# Fitting a helical minibinder to MG376

A histidine sits on a loop at the rim of a β-sheet in MG376, an uncharacterized protein from Mycoplasma genitalium. Its ring offers a binder both a flat surface and a hydrogen-bonding partner. Beside it, the strands expose aromatic and aliphatic side chains, with charged residues around the edges.

Target sequence: MLNCVFLEGEIESTKWSHKKTGFLVTIKQKRLFGERSFTDFFVFYANGQLAFELEAYTQKFKTISIEGILRTYLEKRSGIWKTTIEVVKIMKPNSKVMIDYQES

The starting design, a 76-residue minibinder: NNGPDSEDQLVDFLRLGADFLAKAQQMKAEGASYDEYEPYANFARDLFNMVADDSDDPDVVARADEYIAMVARLLA

A model of the two together, with the target as the first chain:
């Protein structure tokens, strides 16, 4: 079944988790709606080898493209299903074009 | 699973929110317009609300509530 999200943005913030087992990247997107502009932030949390790859990438580049998947969880207090994005891989903005559906 | 356990991740979101609140405060102090710093403050508040709603540690919840009050004063 298809579950894929592609996000691109300016790297606003990077941070190792407090236990240094994961890496957080926050990207910024600006969108226009009429005469108003809105700024959106998206935070990603990555572990393992992907965390090291993200850290190295974000030290060299100002923008990042992410492939991820939508995940859901039940928020305990509200009883509402919430949606998060789990990062699968980094997509390099200036790499050779490679169209890859459902392949890593 | 891609992250630490739920409570560790909430602590990290609290830390991230504090960074964005500090950035919003710095932007305002440097003369940025409301439209420029508000998104940083709002993102911080969203993180703090998530932490306050979901954390099982009352000290973490109390810290998030303190930060929420700071956001309210900044945006007042």
């Amino acid at each position: 079944m298809l579950n894929c999200v592609f996000l691109e943005g300016e790297i606003e913030s990077t941070k190792w988790s407090h236990k240094k087992t994961g890496f957080l990247v926050t990207i910024k997107q600006k969108r226009l709606f009429g005469e108003r502009s809105f700024t959106d932030f998206f935070v990603f949390y990555a572990n393992g080898q992907l965390a090291f790859e993200l850290e190295a990438y974000t030290q060299k580049f100002k923008t990042i493209s992410i492939e991820g998947i939508l995940r859901t969880y039940l928020e305990k207090r509200s009883g509402i299903w919430k949606t998060t994005i789990e990062v699968v891989k980094i997509m390099k903005p200036n790499s050779k074009v490679m169209i890859d559906y459902q392949e890593s | 699973n891609n992250g630490p356990d739920s409570e560790d991740q909430l602590v990290d979101f609290l830390r991230l929110g504090a960074d964005f609140l500090a950035k919003a405060q710095q932007m305002k102090a440097e003369g940025a317009s409301y439209d420029e710093y508000e998104p940083y403050a709002n993102f911080a508040r969203d993180l703090f609300n998530m932490v306050a709603d979901d954390s099982d540690d009352p000290d973490v919840v109390a810290r998030a509530d303190e930060y929420i009050a700071m956001v309210a004063r900044l945006l007042a």

That histidine is the target's His18, and the binder's first helix runs past it and across the sheet. The second helix lies alongside, reaching toward the target loop that carries Lys76 and Arg77. Every structure here is predicted, and every binding outcome is computed from those structures, with nothing measured. Each step edits the binder that is the running best and compares the result with it.

## Step 1: Val11→Leu

With Val11→Leu, the design scores below the starting binder, which remains the running best. Valine at this first-helix position rests against the target's His18, and the larger leucine does the same. Elsewhere, binder Asp12 loses its close packing with His18 and binder Asp56 loses a salt bridge to target Lys76, although other contacts form. The contact at the edited position does not explain the decline.

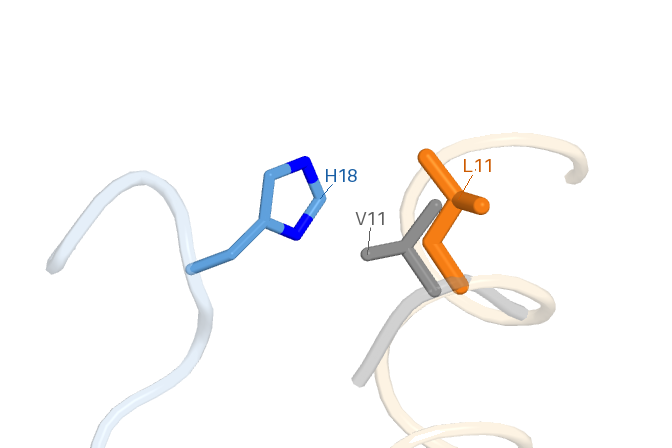
Val11→Leu beside target His18, with the old side chain in gray, the new one in orange and target residues in blue. Here and below, any dashes link polar atoms that lie close in one sampled model; the description keeps to bonds found in a majority of the models.

## Step 2: Arg15→Gly

Arg15→Gly is predicted to improve binding, and the edit is carried forward. The arginine, in the first helix, looks busy: it lies against the target's Lys15 and His18 and hydrogen-bonds to the backbone of target Trp16. It also holds a positive charge close to that of Lys15.

Glycine gives up nearly all of this and only grazes the lysine. Relief from repulsion plausibly outweighs the lost contacts, even though glycine is a poor helix former. A new salt bridge between binder Asp65 and target Arg77 may also help.

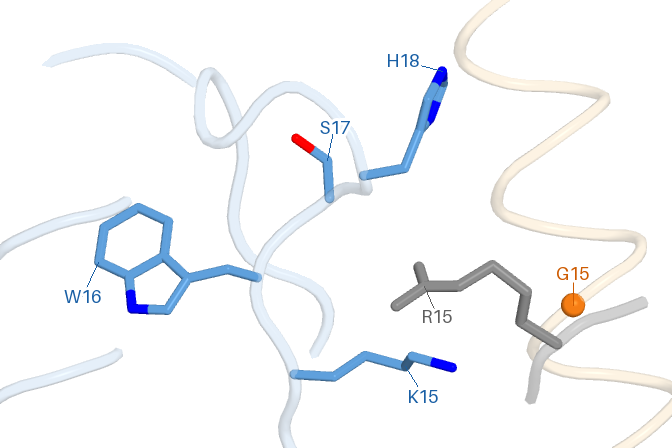
Arg15→Gly with target Lys15, Trp16, Ser17 and His18.

## Step 3: Phe13→Val

After Phe13→Val, predicted affinity falls sharply, so phenylalanine stays. Its ring extends from the first helix onto a hydrophobic patch formed by the target's Leu24, Val43 and Tyr45. Valine makes no lasting contact with the target. The binder shifts, and its Gln9 and Asp12 lose interactions with Tyr45. Valine is hydrophobic too, but it appears too short to reach the sheet.

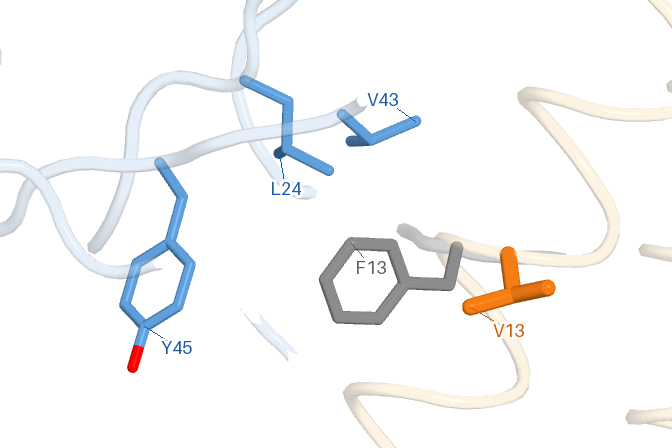
Phe13→Val with target Leu24, Val43 and Tyr45.

## Step 4: Asn2→Tyr/Phe20→Ala/Tyr40→Ile/Asp54→Glu

The combination Asn2→Tyr/Phe20→Ala/Tyr40→Ile/Asp54→Glu scores far below the running best and is dropped. Binder Phe20, in the first helix, covers the target's Glu12, Ser13, Thr26 and Phe41, and alanine holds none of them. In the second helix, Ile40 still touches Glu12 but lacks the tyrosine's hydrogen bond to it and its contact with Phe41.

The binder moves. Its new Tyr2, in the N-terminal loop, settles against target residues including Leu24 and Tyr45, and its Glu54 pairs with target Lys82 while approaching the negative Glu75. Losing the aromatic rings is a likely cause of the drop, but no edit is isolated.

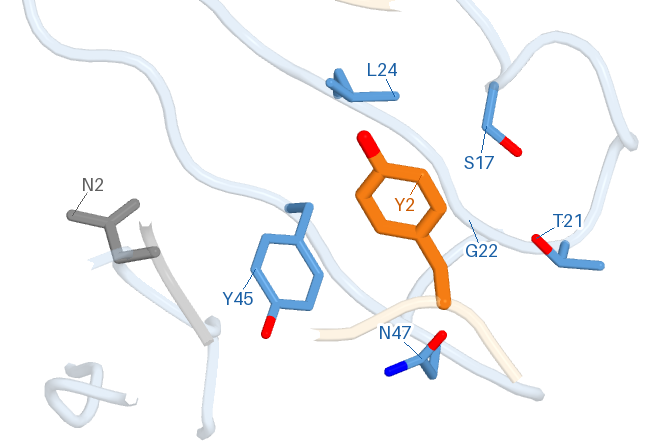
Asn2→Tyr with target Ser17, Thr21, Gly22, Leu24, Tyr45 and Asn47, the old binder overlaid on the new pose.

## Step 5: Asp65→Glu

With Asp65→Glu, the modelled interface deteriorates, and aspartate is retained. From the third helix, Asp65 forms a salt bridge with the target's Arg77. Glutamate has the same charge but finds no stable partner, and binder Gln9 and Asp12 also lose some packing. The extra methylene may put the carboxylate out of position, a reminder that a conservative edit still changes geometry.

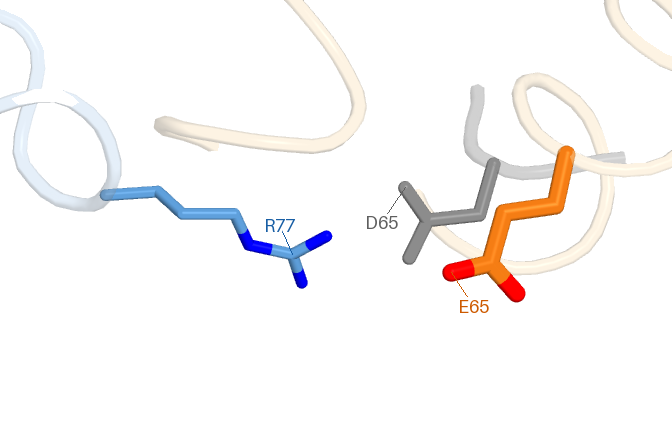
Asp65→Glu with target Arg77.

## Step 6: Gln9→Val

Gln9→Val is inferior by the score and is not kept. Glutamine, early in the first helix, lies against the target's Tyr45, whereas valine meets target Tyr73 in a shifted pose. Binder Asp12 is separated from target Leu24 and Tyr45, losing its hydrogen bond to the tyrosine. The longer, polar glutamine may help keep this part of the helix aligned with the sheet.

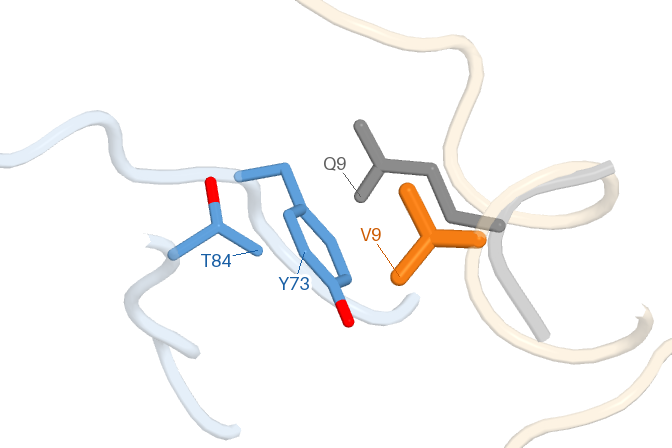
Gln9→Val with target Tyr73 and Thr84, the old binder overlaid on the new pose.

## Step 7: Phe43→Leu

Phe43→Leu is predicted to impair binding severely, leaving the running best unchanged. This second-helix phenylalanine spans the target's Thr26, Phe41 and Val43, while leucine reaches only Phe41. The effect extends to the first helix, where Gln9 and Asp12 lose interactions with target Tyr45. A broad, flat ring seems to cover this stretch of sheet in a way that a branched aliphatic chain cannot.

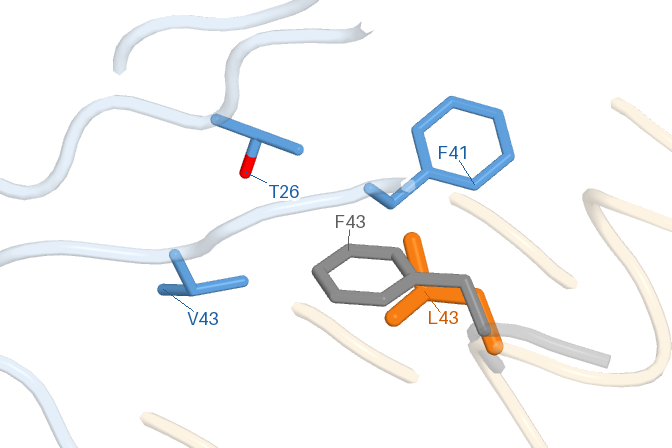
Phe43→Leu with target Thr26, Phe41 and Val43.

## Step 8: Asp12→Leu

With Asp12→Leu, predicted affinity falls steeply, and the edit is discarded. This first-helix aspartate nestles among the target's Ser17, His18, Leu24 and Tyr45. It hydrogen-bonds to the backbone and side chain of His18 and to Tyr45.

Leucine touches target Lys15, Ser17 and Leu24, but its side chain cannot form hydrogen bonds. The pose changes, and binder Asp8 loses its salt bridge to target Lys19. The site apparently needs a polar group that ties the histidine loop to the sheet.

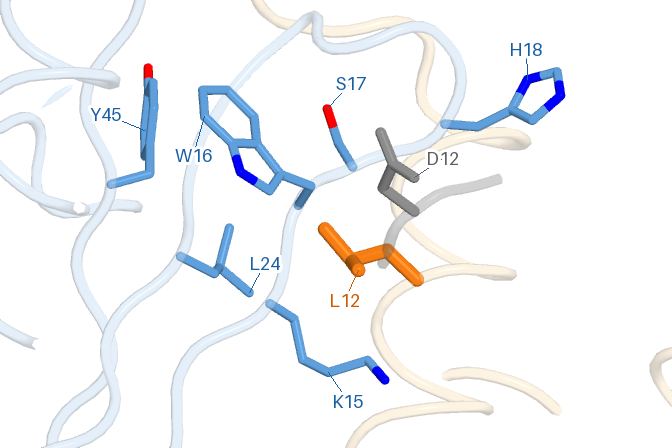
Asp12→Leu with target Lys15, Trp16, Ser17, His18, Leu24 and Tyr45.

## Step 9: Phe13→Lys

Phe13→Lys scores far below the running best and is rejected. Lysine makes no sustained contact with the target's Leu24, Val43 or Tyr45, and binder Gln9 and Asp12 lose interactions with Tyr45 as they do with valine. Lysine has length, but its charged tip is poorly suited to a nonpolar patch. Together, the two substitutions suggest that position 13 needs both bulk and hydrophobicity.

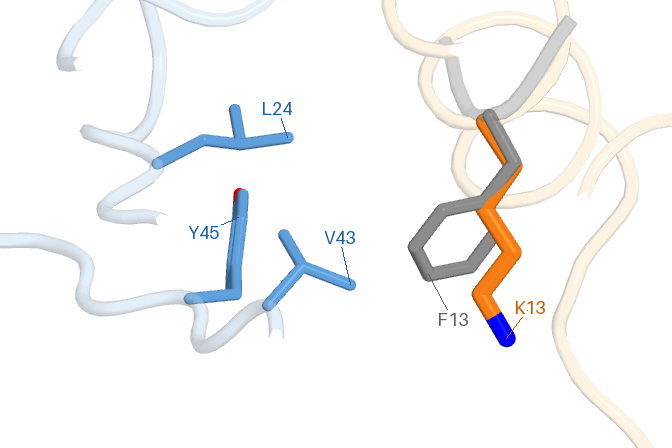
Phe13→Lys with target Leu24, Val43 and Tyr45.

## Step 10: Asp5→Tyr/Gly15→Met/Gln26→Arg/Tyr34→Arg

With Asp5→Tyr/Gly15→Met/Gln26→Arg/Tyr34→Arg, predicted affinity rises, and all four edits enter the running best. Binder Met15 leans on the target's His18, restoring a contact that arginine made without bringing back its charge. Methionine also favors a helix more than glycine does.

Binder Tyr5, in the N-terminal loop, brushes target Thr84, while Arg26 and Arg34, in the first and second helices, have no regular target partner. Elsewhere, binder Pro4 meets target Tyr73, and binder Lys23 forms a salt bridge with target Glu12. Methionine is an appealing explanation, but the gain belongs to the set.

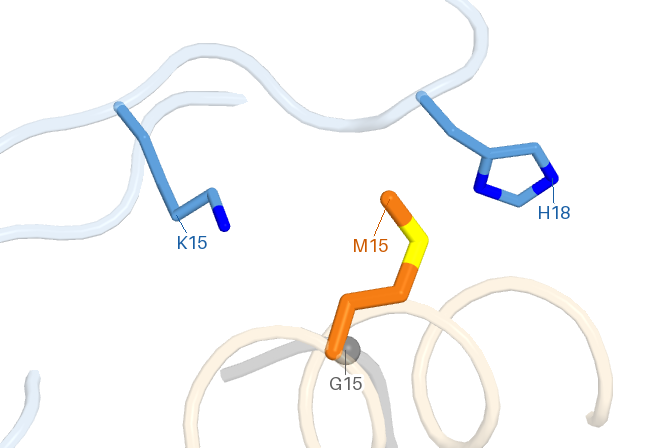
Gly15→Met with target Lys15 and His18.

## Step 11: Asp54→Glu

Asp54→Glu, this time alone, is slightly superior by the score and is carried forward. At the end of the second helix, aspartate only skims the target's Tyr73. Glutamate lies against target Tyr73 and Glu75 and forms hydrogen bonds with target Lys76 that involve the backbone of each residue.

The added reach probably helps, while the loss of the salt bridge between binder Asp65 and target Arg77 may limit the gain. The same edit is part of the poorly scoring set in step 4, so a group's outcome need not hold for each member.

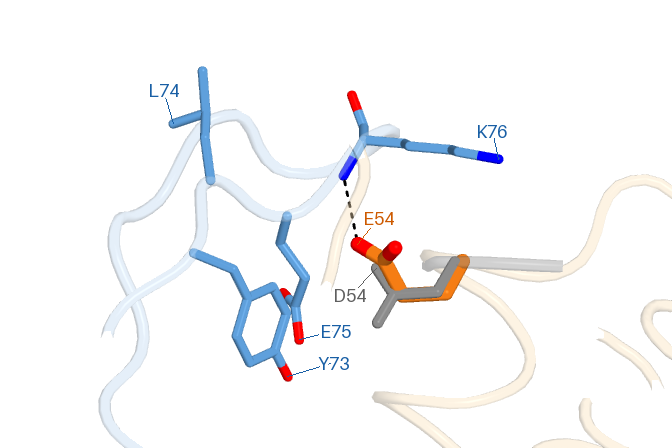
Asp54→Glu with target Tyr73, Leu74, Glu75 and Lys76.

## Step 12: Asp12→Val/Met15→Asp/Phe20→Asn/Ala52→Gly

Asp12→Val/Met15→Asp/Phe20→Asn/Ala52→Gly is far inferior by the score and is set aside. The prediction cannot place this binder reliably, so its new contacts are unknown. The edits remove the carboxylate that bonds to target His18 and Tyr45, the methionine beside His18 and the ring over target Thr26 and Phe41. They also put a flexible glycine where the second helix's backbone bonds to target Arg77. Step 8 makes the loss of Asp12 a strong suspect, though the others may contribute.

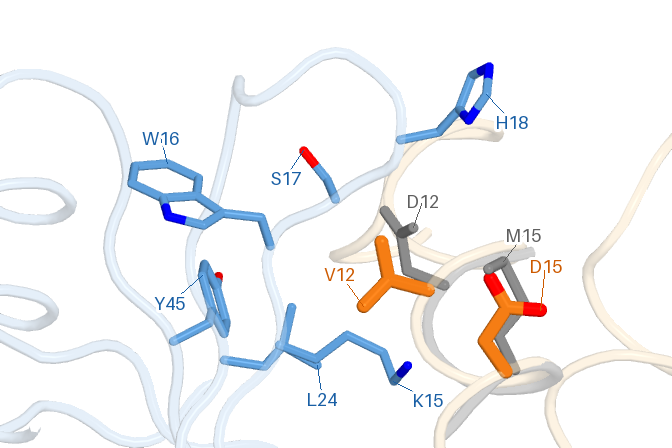
Asp12→Val and Met15→Asp with target Lys15, Trp16, Ser17, His18, Leu24 and Tyr45.

## Step 13: Val11→Lys/Met15→Gly/Ser33→Asp/Glu36→Asp

Val11→Lys/Met15→Gly/Ser33→Asp/Glu36→Asp scores about level with the running best, which stays in place. Binder Lys11 keeps the contact with target His18, while Gly15 leaves the histidine and only grazes target Lys15. Binder positions 33 and 36, in a loop and the second helix, remain off the interface, and binder Asn2 gains a hydrogen bond to target Lys76. Either methionine adds little by itself or the other changes make up for its loss.

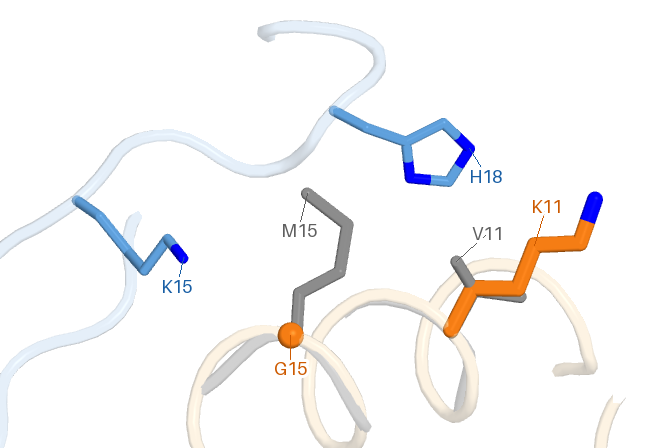
Val11→Lys and Met15→Gly with target Lys15 and His18.

## Step 14: Gln9→Glu/Val11→Lys/Pro39→Asp/Ala52→Val

With Gln9→Glu/Val11→Lys/Pro39→Asp/Ala52→Val, predicted affinity is essentially unchanged, and the edits are not adopted. Each position keeps its partner. Binder Glu9, shaped much like glutamine, stays on target Tyr45, Lys11 stays on target His18, and the backbone of Val52 still bonds to target Arg77. In the second helix, Asp39 adds a hydrogen bond to the backbone of target Thr39. Any benefit may be offset as binder Pro4 and Glu54 lose contact with target Tyr73.

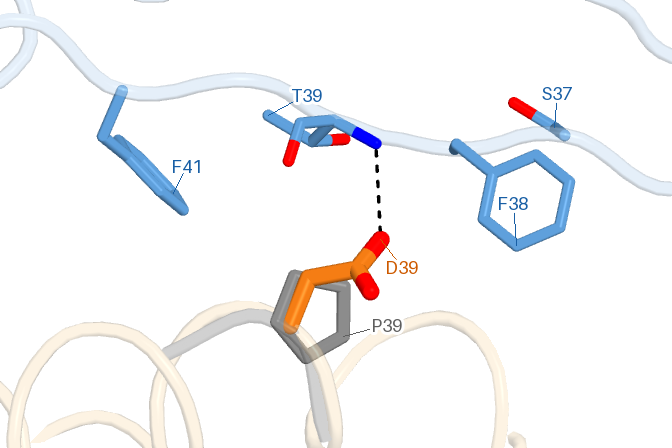
Pro39→Asp with target Ser37, Phe38, Thr39 and Phe41.

## Step 15: Val11→Lys/Met50→Leu/Ala52→Val/Glu54→Gln

Val11→Lys/Met50→Leu/Ala52→Val/Glu54→Gln is predicted to leave binding much as it is, so the running best stands. Binder Lys11 again rests on target His18. In the second helix, Leu50 sits more firmly against target Tyr73 than methionine does, while Val52 keeps only a faint contact with target Arg77. Binder Gln54 holds Tyr73 and bonds to the backbone of target Leu74 instead of Lys76. This edge of the site appears to accept several comparable arrangements.

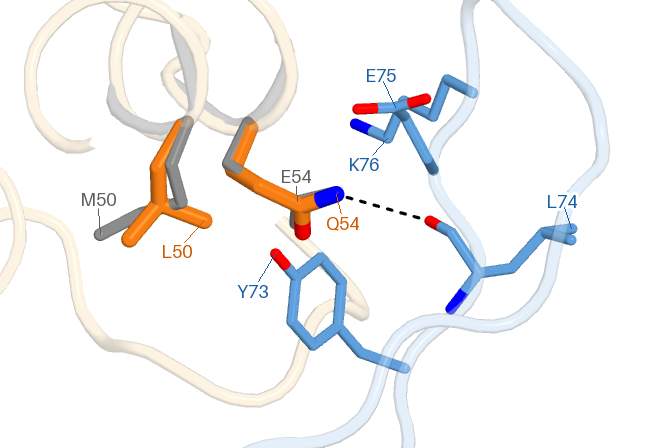
Glu54→Gln and Met50→Leu with target Tyr73, Leu74, Glu75 and Lys76.

## Step 16: Asn1→Trp/Asp8→Gln/Ala52→Trp/Asp53→Glu

Asn1→Trp/Asp8→Gln/Ala52→Trp/Asp53→Glu roughly ties with the running best and is not carried forward. The terminal tryptophan finds no stable partner. In the first helix, Gln8 trades the salt bridge with target Lys19 for a hydrogen bond to target Thr21. In the second, Trp52 lies against target Arg77, and Glu53 bonds to the backbone of target Arg77 and Ser78 while staying near the like charge of Glu75. The gains and losses may simply cancel.

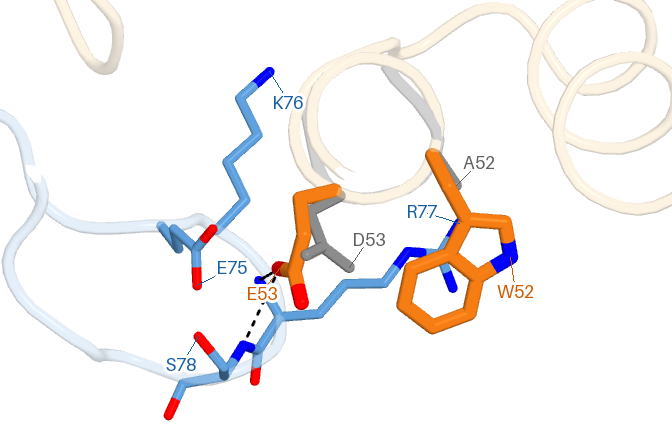
Asp53→Glu and Ala52→Trp with target Glu75, Lys76, Arg77 and Ser78.

## Step 17: Pro4→Trp

After Pro4→Trp, predicted affinity holds about steady, and proline is kept. In the N-terminal loop, proline touches the target's Tyr73, whereas tryptophan lies against target Arg71. Binder Asn1 and Asn2 gain contacts, but Ala52 loses its hydrogen bond to target Arg77 and Glu54 leaves Tyr73. The loop seems able to accommodate a large ring without any net benefit.

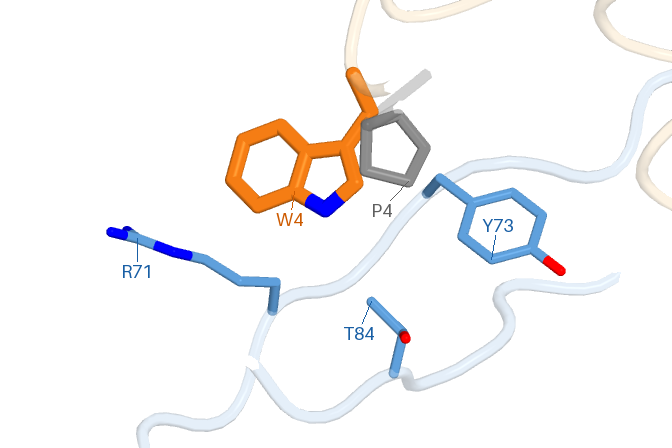
Pro4→Trp with target Arg71, Tyr73 and Thr84.

## The final design

The overall best is the design from step 11, which scores far above the start. It carries Asp5→Tyr/Arg15→Met/Gln26→Arg/Tyr34→Arg/Asp54→Glu, with position 15 changed by way of glycine, and its interface is predicted with confidence.

Final sequence: NNGPYSEDQLVDFLMLGADFLAKAQRMKAEGASRDEYEPYANFARDLFNMVADESDDPDVVARADEYIAMVARLLA

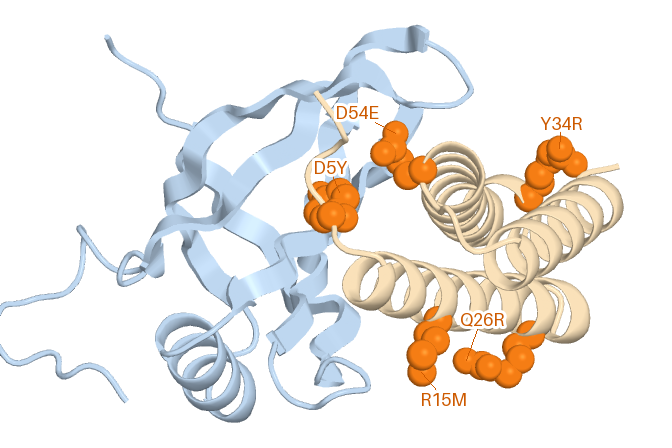
The whole final complex, with the target in pale blue, the binder in pale orange and the side chains that differ from the start as orange spheres.

## What MG376 wants from a binder

The predictions favor aromatic rings laid across the target's sheet. Binder Phe13 covers target Leu24, Val43 and Tyr45, and binder Phe43 covers target Thr26, Phe41 and Val43. Every replacement tried at either position is very costly. Binder Phe20 and Tyr40 extend this surface toward target Glu12, although the evidence for them comes only from combined edits.

Beside the rings, the predictions favor a polar anchor: binder Asp12, hydrogen-bonded to target His18 and Tyr45, with a glutamine-shaped side chain at position 9. Binder position 15, near target Lys15, does better with an uncharged residue than with arginine. Glutamate at binder position 54 gives a small predicted gain as it reaches toward target Tyr73 and Lys76.

The changes to avoid are shrinking the central rings or swapping them for a charge, making position 12 hydrophobic and putting arginine at position 15. Smaller predicted penalties come with valine at 9, leucine at 11 and glutamate at 65. The binder's N-terminal loop and the end of its second helix are more tolerant, but the tryptophans tried there bring no clear predicted gain.